Client: My target is the transcription and mRNA export factor SUS1 from Debaryomyces hansenii: MTQQQDELDQIKSQIQEHLISSGNYDIINKQLKLQLYESGWFDKVTQLANRELQENSAHDTAVSFDQLFSFVKPKAEEMVPSNIKEDVLERLKDYLDDVIQ

My starting antibody Fv is: VH: QVQLQESGPGLVKPSQTLSLTCSFSGFPSPTQVGLIGWIRQPSGKGLEWLAYIIWDDEKEYNPSLKSRLTISKDTSKNQVSLKITSVTAADTAVYFCARITYSYFDYWGQGTLVTVSS VL: DIQMTQSTSSLSASVGDRVTITCRASQRIGRELAWYQQKPGKAVKLLIYYSYRLQSGVPSRFSGSGSGTDYTLTISSLQQEDFATYFCQQAYSLTWTFGQGTKLEIK

A model of the two together, with the target as the first chain:
């Protein structure tokens, strides 16, 4: 388990480092951001965060940024449309195919 | 139904600032408002991308024109504006605004002609 | 800047012909390539994105292909309404560029 996880982590780090140094990390991140905006994902995440803040205000409970973030993050990740995940994976595959040969 | 319409001054004198406005409607959600780019086409020539802006006010400009361009949005009015300073005859073109989808322009306005002339 | 070159500025063909328009990028662009149709007096239309994906509402006689630096738009059976100027656009970099256009004239 630890040997396989270390090898996977090393491969992920090498891919990420290559994406960053080539400028492709920024390009892929911009493309993902545009797709998330187009899908309405940001609106839904904003609504989720606002509802959590309203619920805490109604119970006279202060909420830190860290607490709000911990609540929102896993739900926001689940809310990413599957077609956007698939598009990002296709772009990554095409990039890796070009680089790895 | 997504609709975009450009408005501009029609005629601008050299050295002045050209101001353009894109009015849009029919976007499905608030964050899709403000995914707008500007493209121009001089008579008989090709298309030249100028700038885009996204919902969180992140912007990109054509590097050859960046020092003269300013893009901004007013989400309360469903408008995106482009300013081009110090115009010359080379800035005479039809100006389009368009919605950005997946880094491409899927809906375009009809275009507005701007002529720079003394 | 990534330069997009459409080496043919004008192309003549007959109704029913198979037409191919080419676009070359100055570097690899990872299939981040779109095709647009411009007709006089009409709004510009997106035809193809990501090199091969057909935009909704575009007739199936249009197709795109290519990867790396070389990309093509194909019209399998040219129709009268396809008389237009066609532009390619790269969306690989953060700053987007267009080809110079290919005017398709019907004989």
């Amino acid at each position: 388990m630890t040997q396989q996880q270390d090898e996977l982590d090393q491969i992920k780090s090498q891919i990420q480092e290559h994406l960053i140094s080539s400028g492709n990390y920024d390009i892929i991140n911009k493309q993902l951001k545009l797709q998330l905006y187009e899908s309405g994902w940001f609106d839904k995440v904003t609504q989720l965060a606002n509802r959590e803040l309203q619920e805490n205000s109604a119970h006279d409970t202060a909420v830190s940024f860290d607490q709000l973030f911990s609540f929102v993050k896993p739900k926001a990740e689940e809310m990413v449309p599957s077609n956007i995940k698939e598009d990002v994976l296709e772009r990554l595959k095409d990039y890796l195919d070009d680089v790895i040969q | 139904q997504v609709q975009l319409q450009e408005s501009g001054p029609g005629l601008v004198k050299p050295s002045q600032t050209l101001s353009l406005t894109c009015s849009f409607s029919g976007f499905p959600s608030p964050t899709q408002v403000g995914l707008i780019g500007w493209i121009r086409q001089p008579s008989g020539k090709g298309l030249e991308w100028l700038a885009y802006i996204i919902w969180d006010d992140e912007k990109e400009y054509n590097p050859s024109l960046k020092s003269r361009l300013t893009i901004s949005k007013d989400t309360s009015k469903n408008q995106v504006s482009l300013k081009i300073t110090s115009v010359t005859a080379a800035d005479t073109a039809v100006y389009f605004c368009a919605r950005i989808t997946y880094s491409y322009f899927d809906y375009w306005g009809q275009g507005t002609l701007v002529t720079v002339s003394s | 800047d990534i330069q997009m070159t459409q080496s043919t500025s004008s192309l003549s063909a007959s109704v029913g012909d198979r037409v191919t328009i080419t676009c070359r990028a100055s570097q690899r662009i990872g299939r981040e390539l779109a095709w647009y149709q411009q007709k006089p007096g009409k709004a510009v239309k997106l035809l193809i994105y990501y090199s091969y994906r057909l935009q909704s509402g575009v007739p199936s006689r249009f197709s795109g292909s290519g990867s790396g630096t070389d990309y093509t738009l194909t019209i399998s059976s040219l129709q009268q309404e396809d008389f237009a100027t066609y532009f390619c656009q790269q969306a690989y970099s953060l700053t987007w560029t267009f080809g110079q256009g290919t005017k398709l004239e019907i004989k």

How does it sit?

Consultant: The structures and binding effects here are all computed, not measured. Numbering runs sequentially along each chain. The Fv covers a mostly helical, charged surface. VH D56, E58 and E60 face target K30 and K33, while VH I54 and W55 rest on a patch including target L34, Y37 and F42. VL arginines pair with target D87, E90, D94 and D98.

Client: What does VL R53->K do?

Consultant: Predicted binding is about the same. Lysine keeps both of arginine's salt bridges, to target D87 and E90, so either positive side chain seems to serve in this CDR-L2 position. The start remains the current lead.

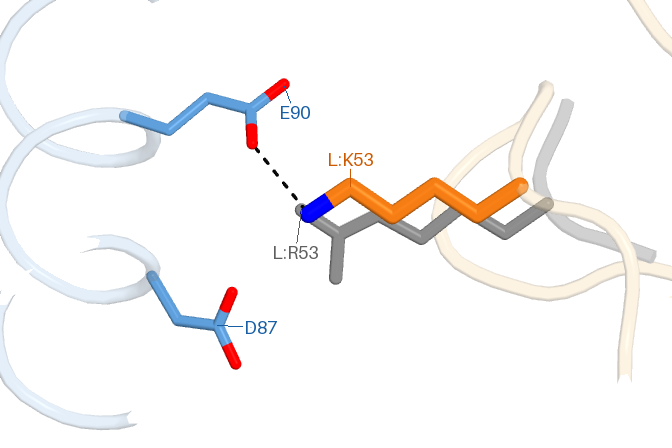
VL R53->K beside target D87 and E90, with the old side chain gray, the new one orange and target residues blue. These views use one predicted model apiece and draw its polar contacts as dashes; the text counts only contacts that most of the models share.

Client: And VL R28->H?

Consultant: It is computed to be neutral and is not kept. This CDR-L1 arginine forms a salt bridge with target D98, which histidine only grazes, suggesting that the bridge is dispensable.

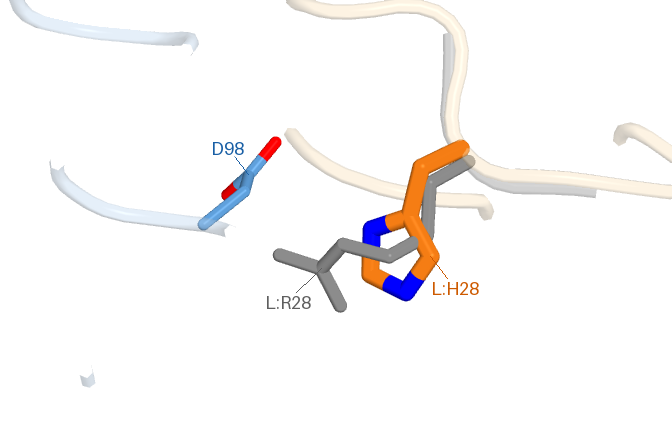
VL R28->H with target D98.

Client: What about VL E32->S?

Consultant: That mutant is predicted to bind more weakly, though with some doubt. The CDR-L1 glutamate hydrogen-bonds to target Q31 and pairs with target R91. Serine may be too short to reach them, but there is no reliable model of its complex. Glutamate stays.

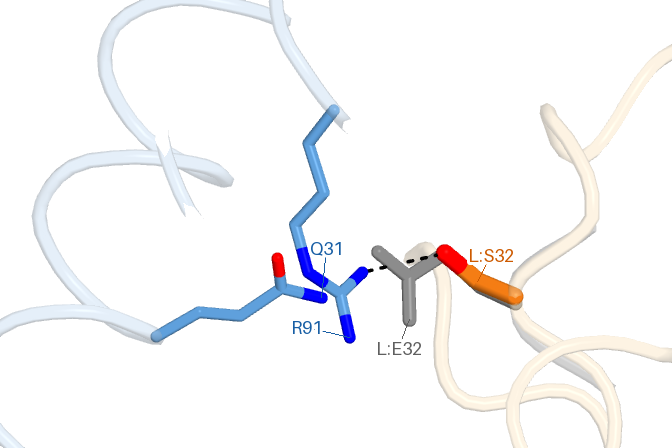
VL E32->S with target Q31 and R91.

Client: How does VH T31->S fare?

Consultant: It is expected to help slightly, and becomes the current lead. Like threonine, serine in this CDR-H1 position lies against target Y37 and hydrogen-bonds to target D43. It adds a bond to the backbone of target Y37, perhaps because losing the methyl group lets the hydroxyl settle closer.

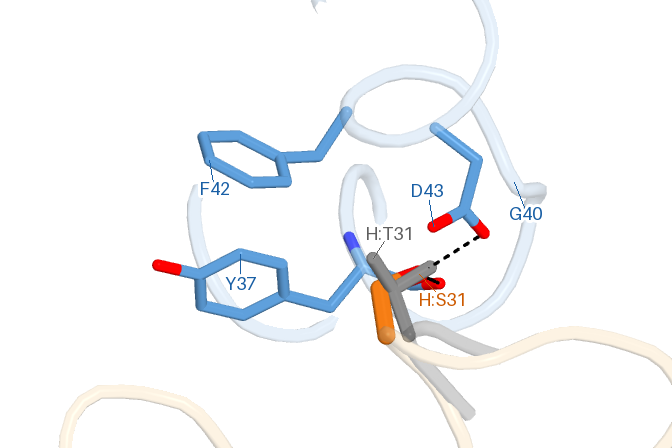
VH T31->S among target Y37, G40, F42 and D43.

Client: And VH I54->D?

Consultant: This swap is computed to be unfavorable and is dropped. The CDR-H2 isoleucine nestles against target K33, L34 and Y37. The mutant cannot be placed with confidence, but a charged carboxylate, costly to strip of water, plausibly suits that largely nonpolar patch poorly.

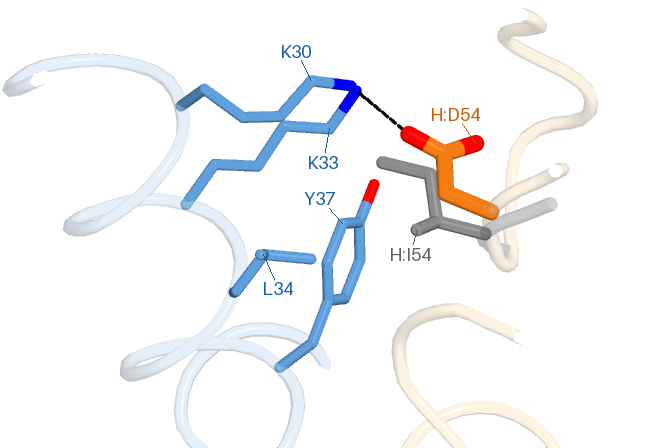
VH I54->D with target K30, K33, L34 and Y37.

Client: What about VL A91->L/Y92->Q, in CDR-L3?

Consultant: The mutant is predicted to bind more tightly, so both swaps carry forward. Glutamine keeps tyrosine's hydrogen bond to target N24. Alanine only brushes target Q31, and leucine finds no lasting partner on the target. Elsewhere, VH Q32 gains contact with target G40, and VH L35 with target L34. The benefit may be indirect, through loop positioning, and neither swap can take sole credit.

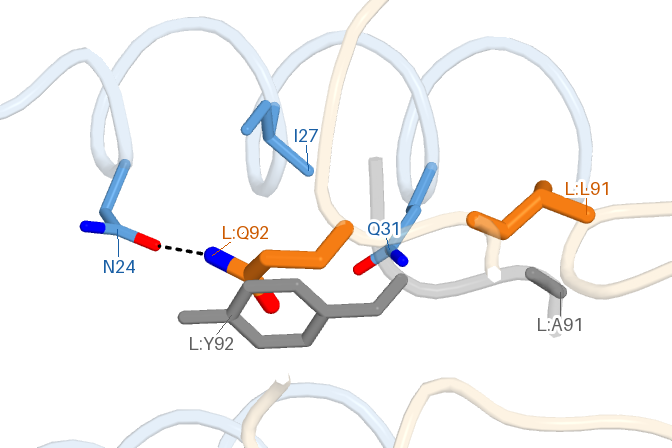
VL A91->L/Y92->Q with target N24, I27 and Q31.

Client: Then VL Q92->F?

Consultant: No real change in binding is expected. Phenylalanine gives up the hydrogen bond to target N24 and lies against target N24 and I27, apparently an even trade. The current lead keeps glutamine.

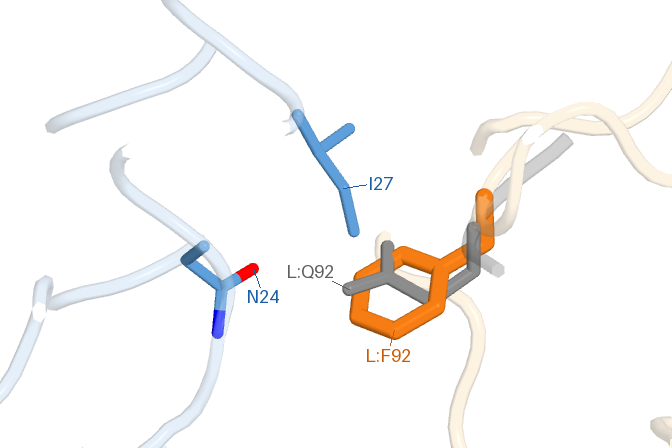
VL Q92->F beside target N24 and I27.

Client: What does VL E32->W/Q92->T do?

Consultant: The pair is expected to hurt and is set aside. Tryptophan trades glutamate's polar links to target Q31 and R91 for packing on target D87, E90 and R91 and a hydrogen bond to target D94. Threonine's backbone bonds to target Q31, replacing the link to target N24. The Fv shifts, and VH S29, S31 and Q32 lose contacts with target D43, Y37 and E38. The bulky ring may be displacing it, though the swaps are not separated.

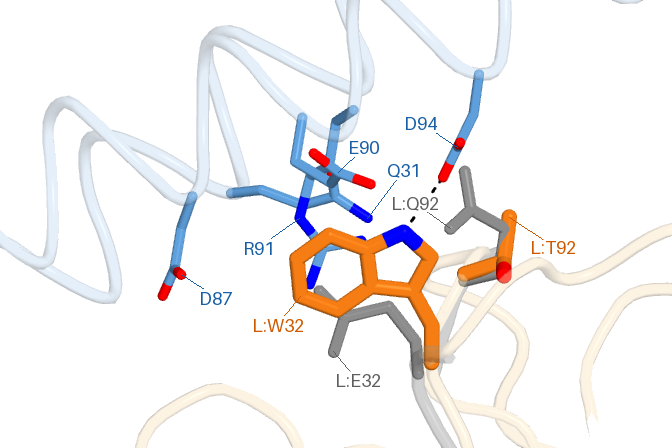
VL E32->W/Q92->T with target Q31, D87, E90, R91 and D94, the old binder overlaid on the new pose.

Client: And VH S31->F/Q32->K?

Consultant: This mutant is predicted to bind more weakly, so the current lead stands. Phenylalanine still touches target Y37 but has no hydroxyl for target D43. Lysine turns to target Y37, abandoning glutamine's contacts with target E38 and G40. VH S29 and T101 also lose hydrogen bonds to target D43 and E38, respectively. Disrupting this polar network likely outweighs the new packing nearby.

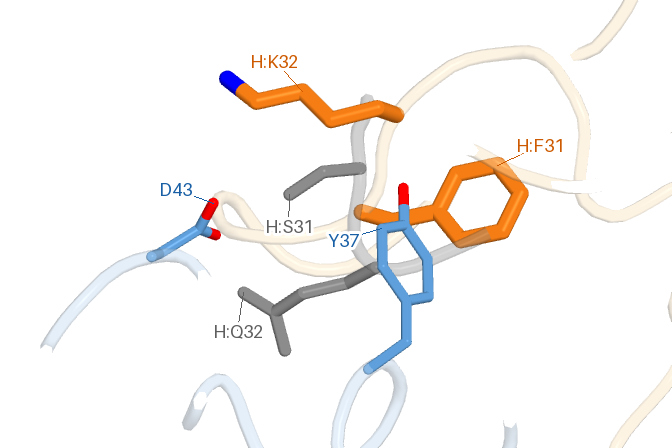
VH S31->F/Q32->K with target Y37 and D43, the old binder overlaid on the new pose.

Client: How about VL G30->Y/E32->N?

Consultant: Together they are computed to be favorable, and both join the current lead. Where glycine makes no stable contact, tyrosine reaches target N24 and Y95. Asparagine loses the salt bridge but hydrogen-bonds to both of glutamate's partners, target Q31 and R91. Added surface with polar contacts preserved could explain the gain, though each swap's share is unknown.

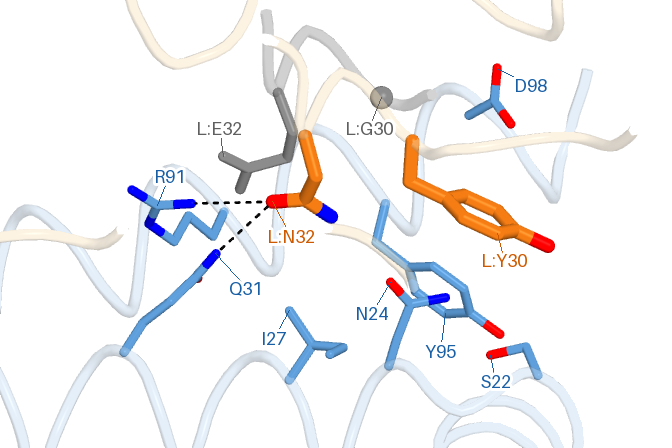
VL G30->Y/E32->N with target residues including N24, Q31, R91 and Y95.

Client: What about VH L35->R/VL Q92->F?

Consultant: Predicted binding hardly moves, and the pair is not adopted. Arginine keeps leucine's contact with target L34 but brings positive charge near target K30. Phenylalanine covers target G23, N24 and I27 at the cost of glutamine's hydrogen bond, which in the current lead goes to the backbone of target S22.

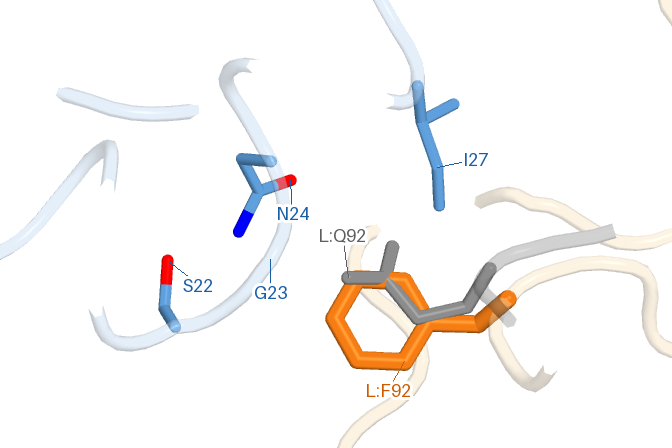
VL Q92->F with target S22, G23, N24 and I27.

Client: And VH Y104->G?

Consultant: It is expected to make little difference. Neither residue holds a contact with the target from this CDR-H3 position, which may be why removing the ring is tolerated. Tyrosine stays.

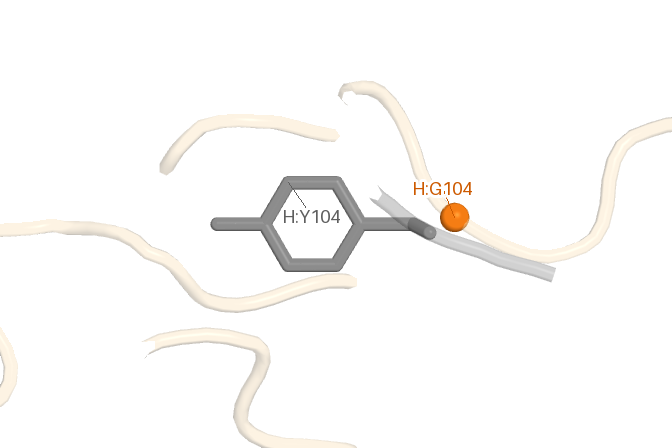
VH Y104->G, with no target residue near enough to draw.

Client: What does VL Y30->F/L94->V do?

Consultant: The computed effect is about neutral, and neither swap is kept. Phenylalanine still meets target N24 and Y95 and adds target S22, hinting that the ring matters more than the hydroxyl. The shorter valine loses leucine's contact with target K30. Elsewhere, new VH Y102 contacts with target D87 and R91 may offset lost salt bridges.

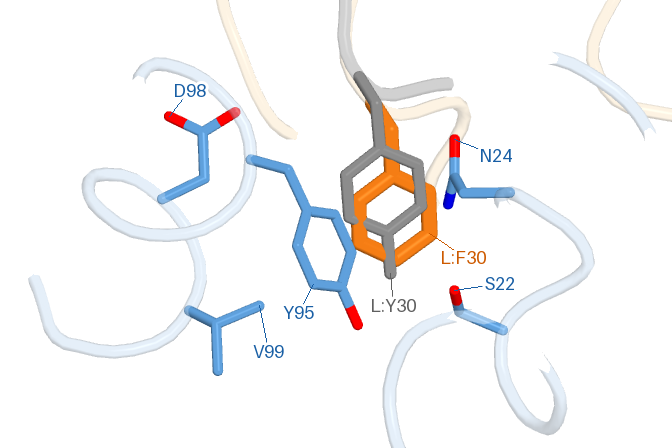
VL Y30->F with target S22, N24, Y95, D98 and V99.

Client: And VH L35->R alone?

Consultant: It is predicted to bind more tightly and becomes the current lead. Arginine's long aliphatic stem suits the same contact with target L34 that leucine makes. VH I54 gains contact with target K30 and VH D56 bonds to target Y37, but other links vanish, so the contacts do not clearly explain the gain. Since the same swap is neutral alongside VL Q92->F, phenylalanine seems to cancel the benefit here, despite being harmless earlier.

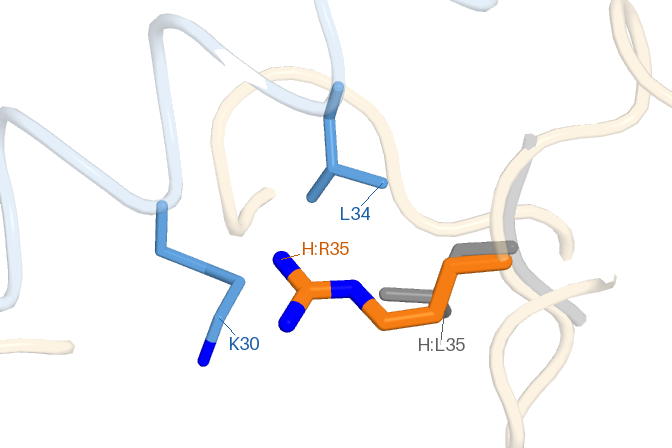
VH L35->R beside target K30 and L34.

Client: Which design is best overall?

Consultant: That one, carrying VH T31->S/L35->R and VL G30->Y/E32->N/A91->L/Y92->Q. It is predicted to bind far more tightly than the start, with moderate confidence in the modelled interface. Its sequence is: VH: QVQLQESGPGLVKPSQTLSLTCSFSGFPSPSQVGRIGWIRQPSGKGLEWLAYIIWDDEKEYNPSLKSRLTISKDTSKNQVSLKITSVTAADTAVYFCARITYSYFDYWGQGTLVTVSS VL: DIQMTQSTSSLSASVGDRVTITCRASQRIYRNLAWYQQKPGKAVKLLIYYSYRLQSGVPSRFSGSGSGTDYTLTISSLQQEDFATYFCQQLQSLTWTFGQGTKLEIK

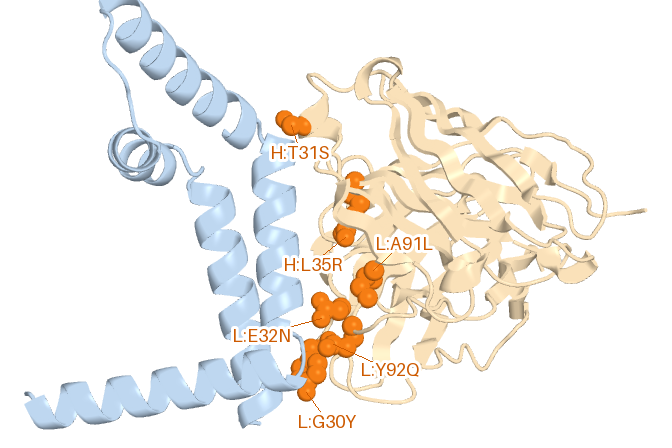
The final complex, with the target pale blue, the binder pale orange and side chains that differ from the start as orange spheres.

Client: So what does this target want from a binder?

Consultant: In VH, the predictions favor small hydroxyl side chains at 29 and 31 for target D43, glutamine at 32 for target E38, and arginine at 35 against target L34. Hydrophobic VH I54 and W55 cover the patch around target Y37, bordered by acidic VH D56 and E58 at the target's lysines.

In VL, they favor an aromatic ring at 30 with asparagine at 32, leucine at 91 with glutamine at 92, and a positive charge at 53 facing target D87 and E90.

They argue against aspartate at VH 54, probably against serine at VL 32, and against the bulkier combinations at VH 31/32 or VL 32/92 that cost hydrogen bonds to target E38 and D43.